Engineer: The target is a Nif11 domain-containing protein, with the sequence MSMINQLKDVKTKDFAKHCYESSSVDKLREASEGSADQSEMEHWGLTEGQWEEAIVAALADHEAKE

The starting antibody Fv is VH: QVQLQQSGPGLVKPSQTLSLTCTVAGGSVSSSGYAWSWIRQPAGKGLEWIGRIYYDGITYYNPSLKSRVTISVDTSKNQFSLRLSSVTAEDTAVYYCARGDSRFVDRPRGMDVWGKGTTVTVSS VL: AIRMTQSPSSLSASVGDRVTITCQASQDVTVYLNWYQQKPGKAPKLLIYVFNRLKTGVPSRFSGSGFGTDFTFTISSLQPEDIATYYCQQYDEDAWTFGQGTKLEIK

Folding the sequences together gives this model.
Amino acid sequence: MSMINQLKDVKTKDFAKHCYESSSVDKLREASEGSADQSEMEHWGLTEGQWEEAIVAALADHEAKE
Amino acid sequence: QVQLQQSGPGLVKPSQTLSLTCTVAGGSVSSSGYAWSWIRQPAGKGLEWIGRIYYDGITYYNPSLKSRVTISVDTSKNQFSLRLSSVTAEDTAVYYCARGDSRFVDRPRGMDVWGKGTTVTVSS
Amino acid sequence: AIRMTQSPSSLSASVGDRVTITCQASQDVTVYLNWYQQKPGKAPKLLIYVFNRLKTGVPSRFSGSGFGTDFTFTISSLQPEDIATYYCQQYDEDAWTFGQGTKLEIK
């Protein structure tokens, strides 16, 4: 999880780890192309930017293993 | 298919105001979710972002130009425009308009549609 | 404003070579970096957004990597049509800035 570990904000990093562990690469690609999920933002205490940072970091770590 | 059509004079005298217009074809300048930008490039040099405007009139400007720049939108003509006041020879460049996609997140995901550019020369 | 420094300023490479261009930001921009291609006399074309996401229709030989202050743009196998100047651009803060550009030529 090289990209995820570079995230500075603890909540953002925690969400990214969750996404990495619980979502497929295809699901993360779909998320990265869509709108920020408002219920995830509220649940994890994230800004829209932090949500995007987490998704893209988790996706990058998945793509590095392929 | 969205296209950006540029118009405006190619020659401007020093101390005057440069005024350029970009017309949106195949889409709407009033659509939420897009940033409408101006960028310039002196001959043989790099790109400089000038500023952007959103459908609701909110603007952001390059701090180095902010005192001289106004970007505006005209929804009735489906256009956005650049005014750069008190020009000097240093303002000679190719000027581009461009669209940034903010439909999905507030930060635009790059400028994905560009005008062809307008060569502007500042000379007496 | 965040300064973006590209390296090298110019390079020559042969068709089929792996080409690498770097971009360094004066401040942490996390993932908010784009790459553009500009051919002579033409407007720039967006290739990569959010540091490593390819714009639809961009060939897979183009890629982006990096994080924070250090970013890399790679062409895995240079093609003749890749002759251009390449620009990075940060959009982390309200004021956007471009790198100075890297001119790529074929040997």
């Amino acid at each position: 999880m090289s990209m995820i570990n570079q995230l500075k904000d603890v909540k953002t990093k925690d969400f990214a780890k969750h996404c990495y562990e619980s979502s497929s690469v295809d699901k993360l690609r779909e998320a990265s192309e869509g709108s920020a999920d408002q219920s995830e933002m509220e649940h994890w205490g994230l800004t829209e930017g932090q949500w995007e940072e987490a998704i893209v970091a988790a996706l990058a770590d998945h793509e590095a293993k392929e | 298919q969205v296209q950006l059509q540029q118009s405006g004079p190619g020659l401007v005298k020093p101390s005057q105001t440069l005024s350029l217009t970009c017309t949106v074809a195949g889409g709407s300048v009033s659509s939420s979710g897009y940033a409408w930008s101006w960028i310039r490039q002196p001959a043989g040099k790099g790109l400089e972002w000038i500023g952007r405007i959103y459908y609701d009139g909110i603007t952001y400007y390059n701090p180095s130009l902010k005192s001289r720049v106004t970007i505006s939108v005209d929804t009735s003509k489906n256009q956005f425009s650049l005014r750069l006041s008190s020009v000097t020879a240093e303002d000679t460049a190719v000027y581009y308009c461009a669209r940034g996609d903010s439909r999905f997140v507030d930060r635009p995901r790059g400028m994905d549609v560009w005008g062809k550019g307008t060569t502007v020369t500042v000379s007496s | 404003a965040i300064r973006m420094t590209q390296s090298p300023s110019s390079l020559s490479a042969s068709v089929g070579d792996r080409v690498t261009i770097t971009c360094q930001a004066s401040q942490d921009v996390t993932v908010y970096l784009n790459w553009y291609q500009q051919k002579p006399g033409k407007a720039p074309k967006l290739l990569i957004y959010v540091f490593n996401r390819l714009k639809t229709g961009v060939p897979s030989r183009f890629s982006g990597s990096g994080f924070g202050t250090d970013f890399t743009f790679t062409i895995s196998s240079l093609q003749p049509e890749d002759i251009a100047t390449y620009y990075c651009q940060q959009y982390d803060e309200d004021a956007w800035t471009f790198g100075q550009g890297t001119k790529l030529e074929i040997k």

Analyst: All structures and binding outcomes here are computed predictions, not laboratory measurements.

Engineer: Numbering each chain sequentially, what do VH I58T and VL Y32F do?

Analyst: Predicted binding is much stronger, and both are kept. In CDR-L1, Tyr32 hydrogen-bonds to the target's Glu53 and Gly49 backbone. Phe32 gives up those bonds and rests against target Gly49, Glu52 and Glu53, while VL Thr30 now bonds to Glu53. VH position 58 makes no lasting contact either way, which points to Phe32, though neither mutation is tested alone.

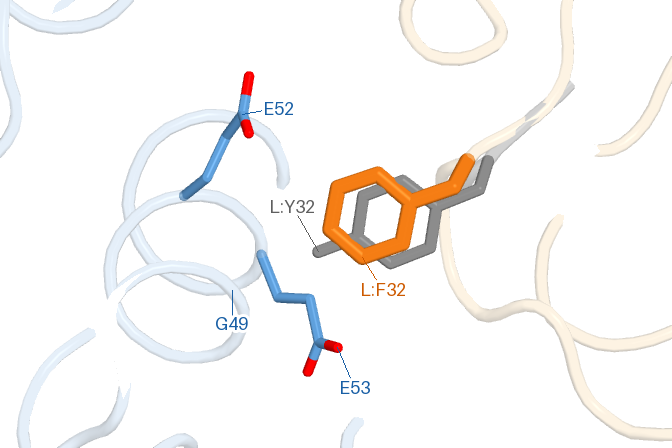
VL Y32F by target Gly49, Glu52 and Glu53, with the old side chain gray, the new orange and the target blue. Here and below, any dashes link polar atoms that lie close in one sampled model; the description keeps to bonds found in a majority of the models.

Engineer: What about adding VH V105K?

Analyst: The variant is far more likely to bind, by the model, and becomes the best design so far. In CDR-H3, valine's packing against target Glu48 and Glu52 gives way to a bond from the lysine's backbone to Glu48. Nearby, VH Arg103 gains a bond to the target's Glu33 backbone, and VH Phe104 reaches target Ser35 and Ala36. The loop may sit better, and positive charge plausibly suits this acidic patch.

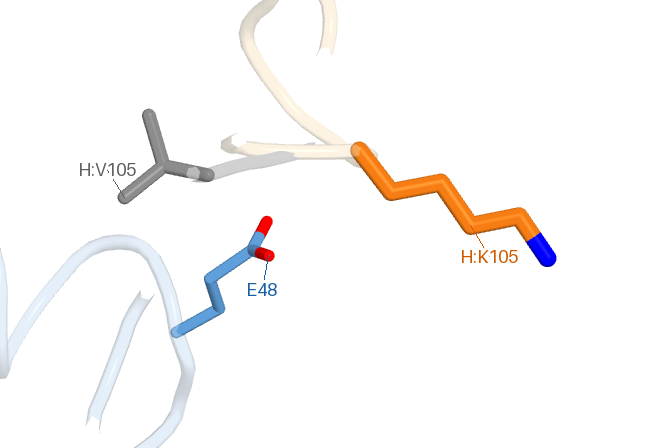
VH V105K beside target Glu48, with the old binder laid onto the new pose.

Engineer: And VH F104Y with VL F51V and R53D?

Analyst: They are predicted to be strongly deleterious. The variant cannot be placed reliably, so its contacts are unknown. Previously, VH Phe104 nestles among target residues including Trp51, VL Phe51 touches target Met3, and VL Arg53 forms a salt bridge with target Glu63, which aspartate might repel.

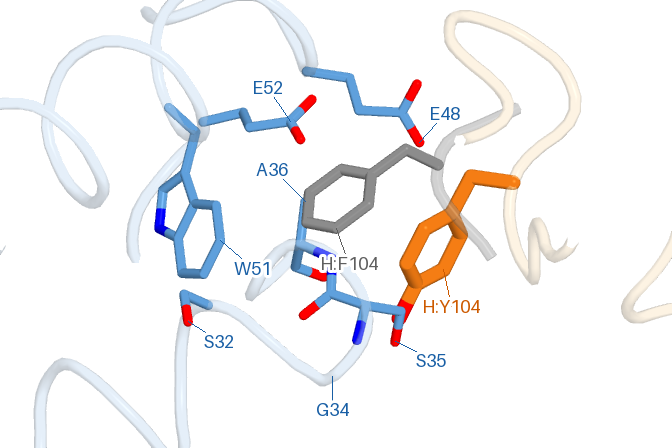
VH F104Y laid onto the earlier pose, near target Gly34, Trp51 and Glu52.

Engineer: How do VL F32Y and W96L fare?

Analyst: Predicted binding is much weaker. Tyr32 recovers its hydrogen bonds but stops packing against target Gly49 and Glu52, and VH Arg109 loses a salt bridge to target Glu33. This fits a preference for phenylalanine, although replacing VL Trp96, which has no stable target contact, could matter indirectly.

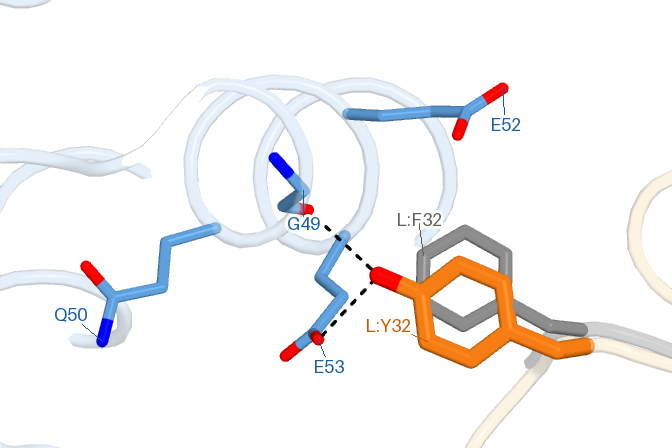
VL F32Y beside target Gly49, Glu52 and Glu53.

Engineer: What happens in CDR-L2 with VL F51Y, N52F and R53K?

Analyst: By the model, binding becomes far less likely. Tyr51 and Phe52 both lean on target Val56, and position 51 leaves target Met3. Lys53 pairs with target Glu33, abandoning arginine's contacts with Leu59 and Glu63. CDR-H3 contacts also change, suggesting that the whole interface shifts.

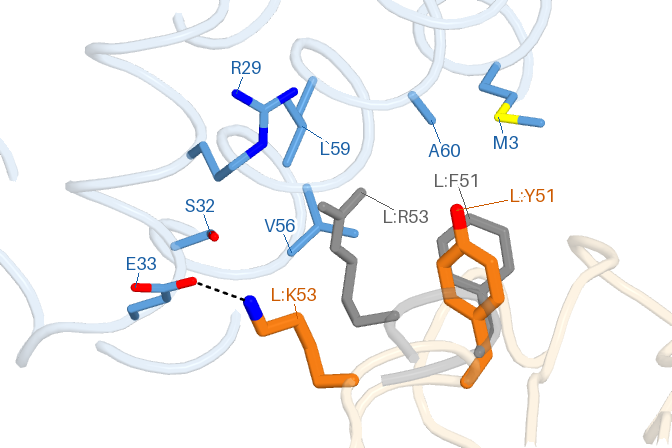
VL R53K and F51Y with target Met3, Glu33, Val56 and Leu59.

Engineer: How about VH F104I and R109Y with VL D28N?

Analyst: The predicted effect is highly deleterious. VH Ile104 keeps only target Glu48 and Glu52 from phenylalanine's broad footprint. VH Tyr109 hydrogen-bonds to Glu52 but cannot replace arginine's salt bridges to Glu33 and Glu52. VL Asn28 gains bonds to target Gln6 and Lys8, apparently too little to compensate.

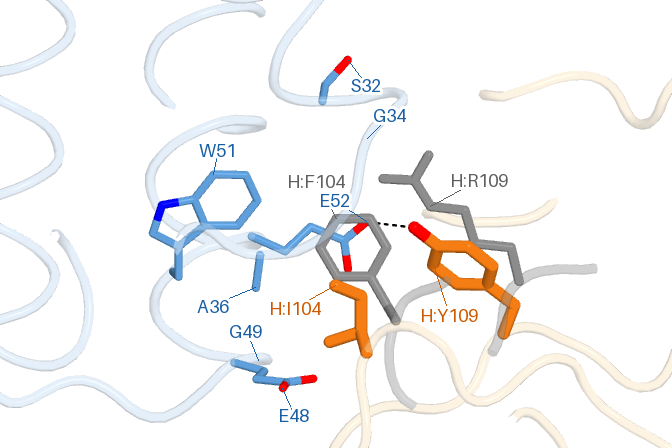
VH F104I and R109Y near target Ser32, Glu48, Trp51 and Glu52.

Engineer: And VH D106R with VL V31I and F32Y?

Analyst: This variant has much weaker predicted binding. Replacing VH Asp106 removes a like charge beside target Glu48, but also a backbone bond to it, and arginine finds no lasting partner. VL Ile31 adds contact with target Glu52, while Tyr32 again trades packing for hydrogen bonds. Their shares of the loss cannot be separated.

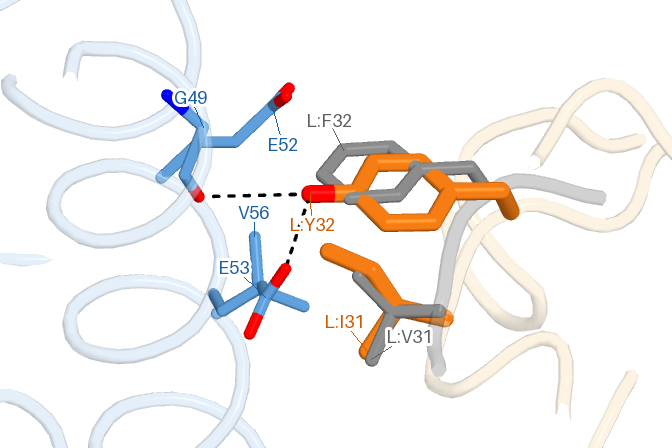
VL F32Y and V31I by target Gly49, Glu52, Glu53 and Val56.

Engineer: What if VH F104I is paired with VL R53K?

Analyst: The model makes it far less likely to bind. VH Ile104 retains most of the ring's contacts this time, missing target Gly34. VL Lys53 bonds to target Ser32 instead of reaching Leu59 and Glu63. Both variants with this lysine lose those contacts, so arginine's reach may matter.

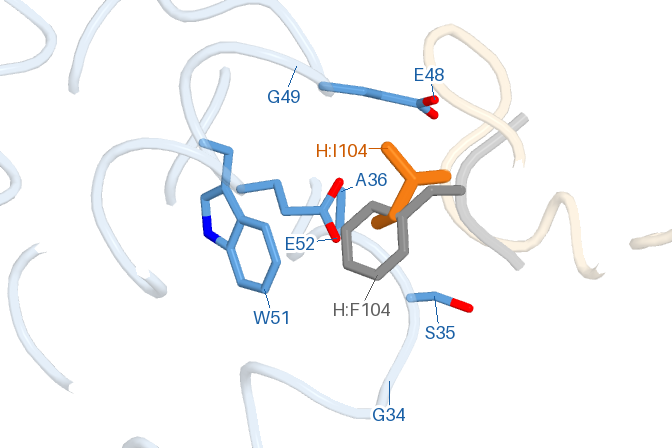
VH F104I among target Gly34, Ala36, Glu48 and Trp51.

Engineer: What does VH F104K do alone?

Analyst: Predicted binding is weaker. Lysine still lies against target Glu48, Trp51 and Glu52, and adds bonds to the backbone of Ser32 and Gly34. It loses the ring's packing along the target loop from Gly34 to Ala36, and VL Asp92 now sits near target Glu53, a like charge. Either could explain the loss.

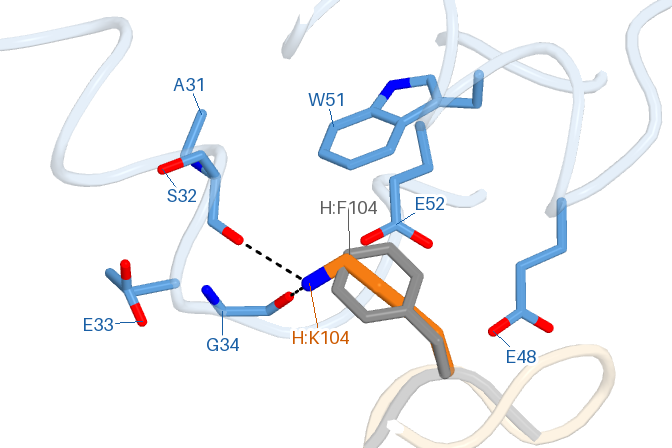
VH F104K with target Ser32, Gly34, Glu48 and Trp51.

Engineer: And VH R103K alone?

Analyst: It is predicted to be neutral and is not kept. Arginine's bond to the target's Glu33 backbone is exchanged for lysine's packing against Gly34, seemingly an even trade.

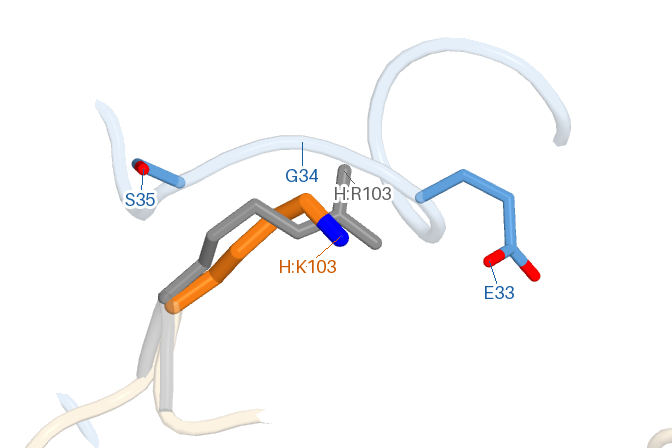
VH R103K beside target Glu33, Gly34 and Ser35.

Engineer: What comes of VH F104L with D106E?

Analyst: The pair is strongly deleterious in the prediction. Leu104 loses contact with target Gly34, Ser35 and Trp51, perhaps because it cannot cover what a flat ring does. Glu106 bonds to the target's Gly49 backbone, replacing the backbone bond to Glu48. Even conservative mutations can rearrange a loop's contacts.

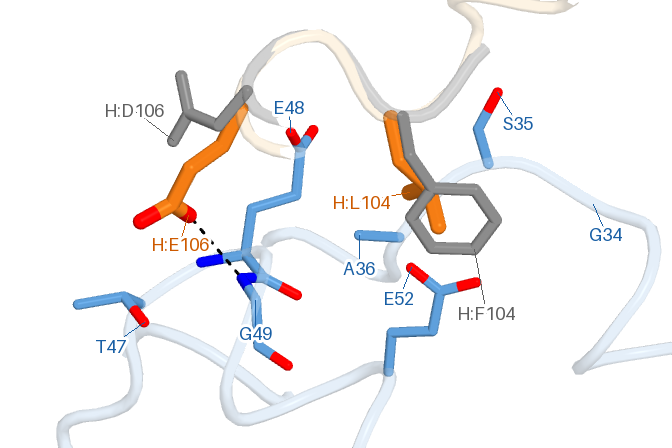
VH F104L and D106E near target Ala36, Glu48, Gly49 and Glu52.

Engineer: How about VH F104R with VL N52Q?

Analyst: Binding is much less likely, by the model. VH Arg104 only grazes target Glu48, and VH Asp106 loses its backbone bond there. VL Gln52, like asparagine, hardly reaches the target. Positive charge at VH 104 seems no substitute for packing.

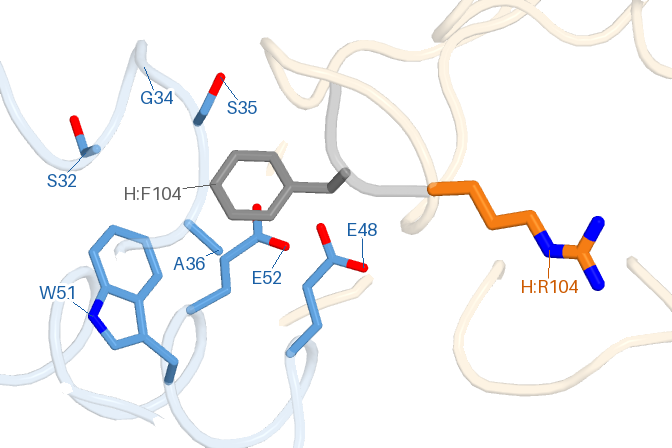
VH F104R near target Gly34, Glu48, Trp51 and Glu52.

Engineer: And VH S102A and F104K with VL D92Y?

Analyst: Together they are predicted to be beneficial, making this the best design so far. VH Lys104 again bonds to the target's Ser32 and Gly34 backbone while lying against Glu48, Trp51 and Glu52. Since it is deleterious alone, its companions appear to tip the balance. VL Tyr92 only brushes target Glu53, but may help by removing the repulsion seen with F104K alone. VH position 102 has no persistent contact before or after.

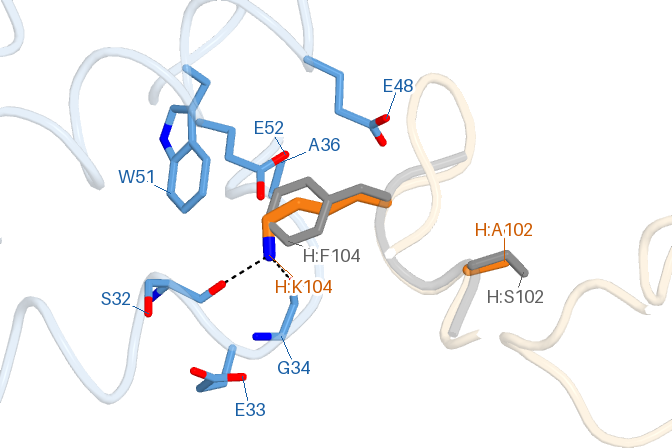
VH F104K and S102A with target Ser32, Gly34, Glu48 and Trp51.

Engineer: From there, what do VH R103K and R109I with VL Y92N do?

Analyst: They weaken predicted binding. VH Ile109 loses arginine's salt bridges to target Glu33 and Glu52 and its bond to the Ser32 backbone. VH Lys103 keeps only the packing against target Gly34, and VL Asn92 makes no stable contact. The lost salt bridges are a plausible cause, though not isolated.

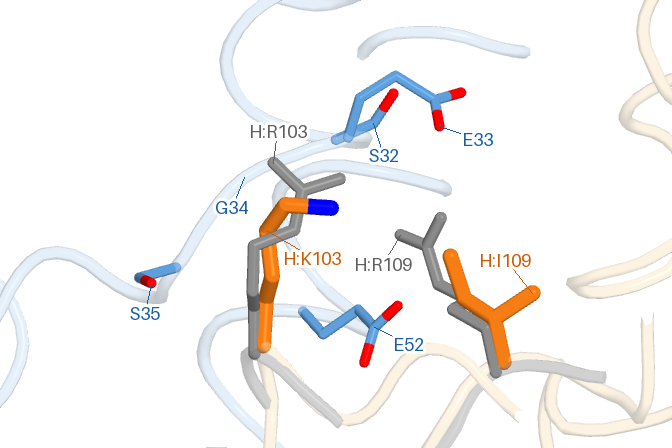
VH R103K and R109I by target Ser32, Glu33, Gly34 and Glu52.

Engineer: What about VH D101R?

Analyst: That mutation is predicted to be severely deleterious. Aspartate only skims target Glu33, and arginine holds no contact, so direct interactions explain little. However, VH Arg103 changes partners and VH Lys104 loses its bond to target Ser32, suggesting that Asp101 helps shape CDR-H3.

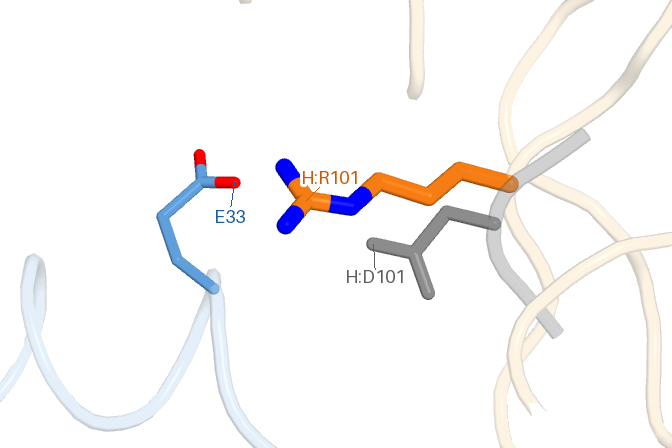
VH D101R near target Glu33.

Engineer: And VH R103E with D106Y?

Analyst: Predicted binding is far weaker. VH Glu103 loses arginine's hold on target Glu33, Gly34 and Ser35, possibly through charge repulsion. VH Tyr106 scarcely meets target Glu48, and VH Lys104 loses its bonds to the target's Ser32 and Gly34 backbone.

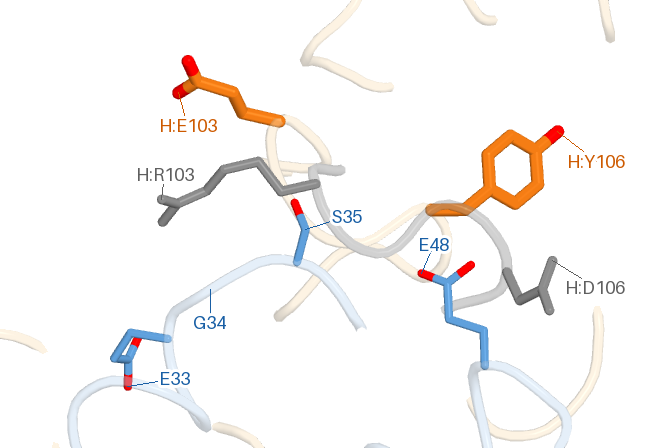
VH R103E and D106Y with target Glu33, Gly34, Ser35 and Glu48.

Engineer: How do VH D101E, R103K and K104F fare?

Analyst: The variant is about as likely to bind, by the model, so the best design so far stands. Phe104 trades lysine's hydrogen bonds for packing along target Gly34 to Ala36, and Lys103 keeps the bond to the target's Glu33 backbone. Glu101 has no lasting contact but preserves the negative charge.

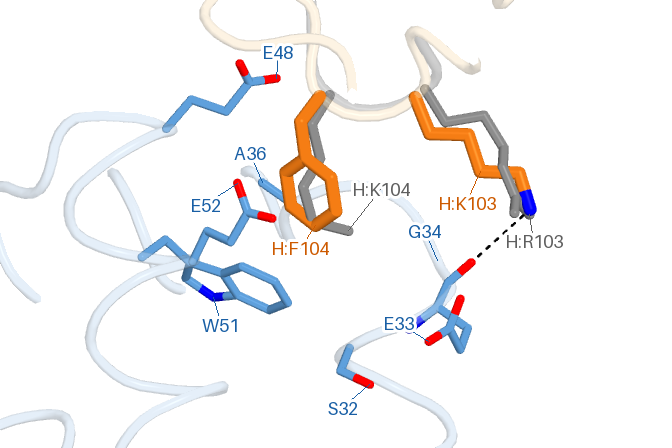
VH K104F and R103K among target Glu33, Gly34, Ala36 and Trp51.

Engineer: Which design is best overall?

Analyst: The one carrying VH I58T, S102A, F104K and V105K with VL Y32F and D92Y. Its predicted binding is much stronger than the starting design's, and its interface is modelled with confidence. Its sequence is VH: QVQLQQSGPGLVKPSQTLSLTCTVAGGSVSSSGYAWSWIRQPAGKGLEWIGRIYYDGTTYYNPSLKSRVTISVDTSKNQFSLRLSSVTAEDTAVYYCARGDARKKDRPRGMDVWGKGTTVTVSS VL: AIRMTQSPSSLSASVGDRVTITCQASQDVTVFLNWYQQKPGKAPKLLIYVFNRLKTGVPSRFSGSGFGTDFTFTISSLQPEDIATYYCQQYYEDAWTFGQGTKLEIK

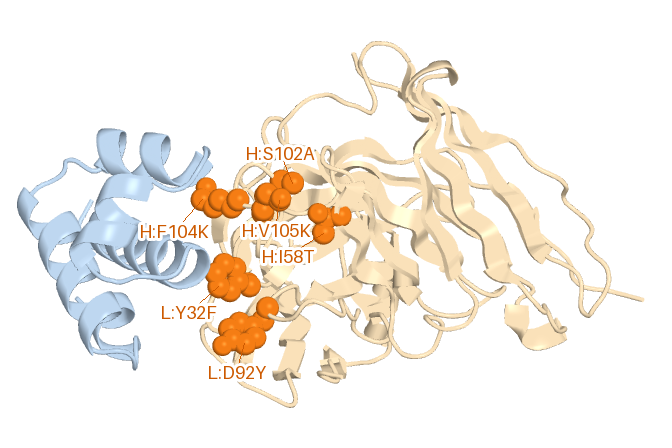
The final complex, with the target pale blue, the binder pale orange and side chains that differ from the start as orange spheres.

Engineer: What does this target want from a binder?

Analyst: The predictions favor a CDR-H3 with well-placed positive side chains: VH Arg109 bridging target Glu33 and Glu52, arginine or lysine at VH 103, and lysine at VH 105, the only gain traced to a single mutation. VH 104 should cover target Glu48, Trp51 and Glu52, using phenylalanine, or lysine when accompanied by VH Ala102 and VL Tyr92.

On VL, they favor Phe32 and Thr30 around target Glu53, and hydrophobic Val31, Val50, Phe51 and Phe67 across target Val56, Met3 and Leu7. VL Arg53 and Asp28 add salt bridges to target Glu63 and Lys8, respectively.

They disfavor adding arginine simply because the target is acidic, most clearly at VH 101. Variants that replace VH Asp106, VH Arg109 or VL Arg53, restore VL Tyr32, or put isoleucine, leucine, tyrosine or arginine at VH 104 all have weaker predicted binding, though that evidence comes from combined mutations.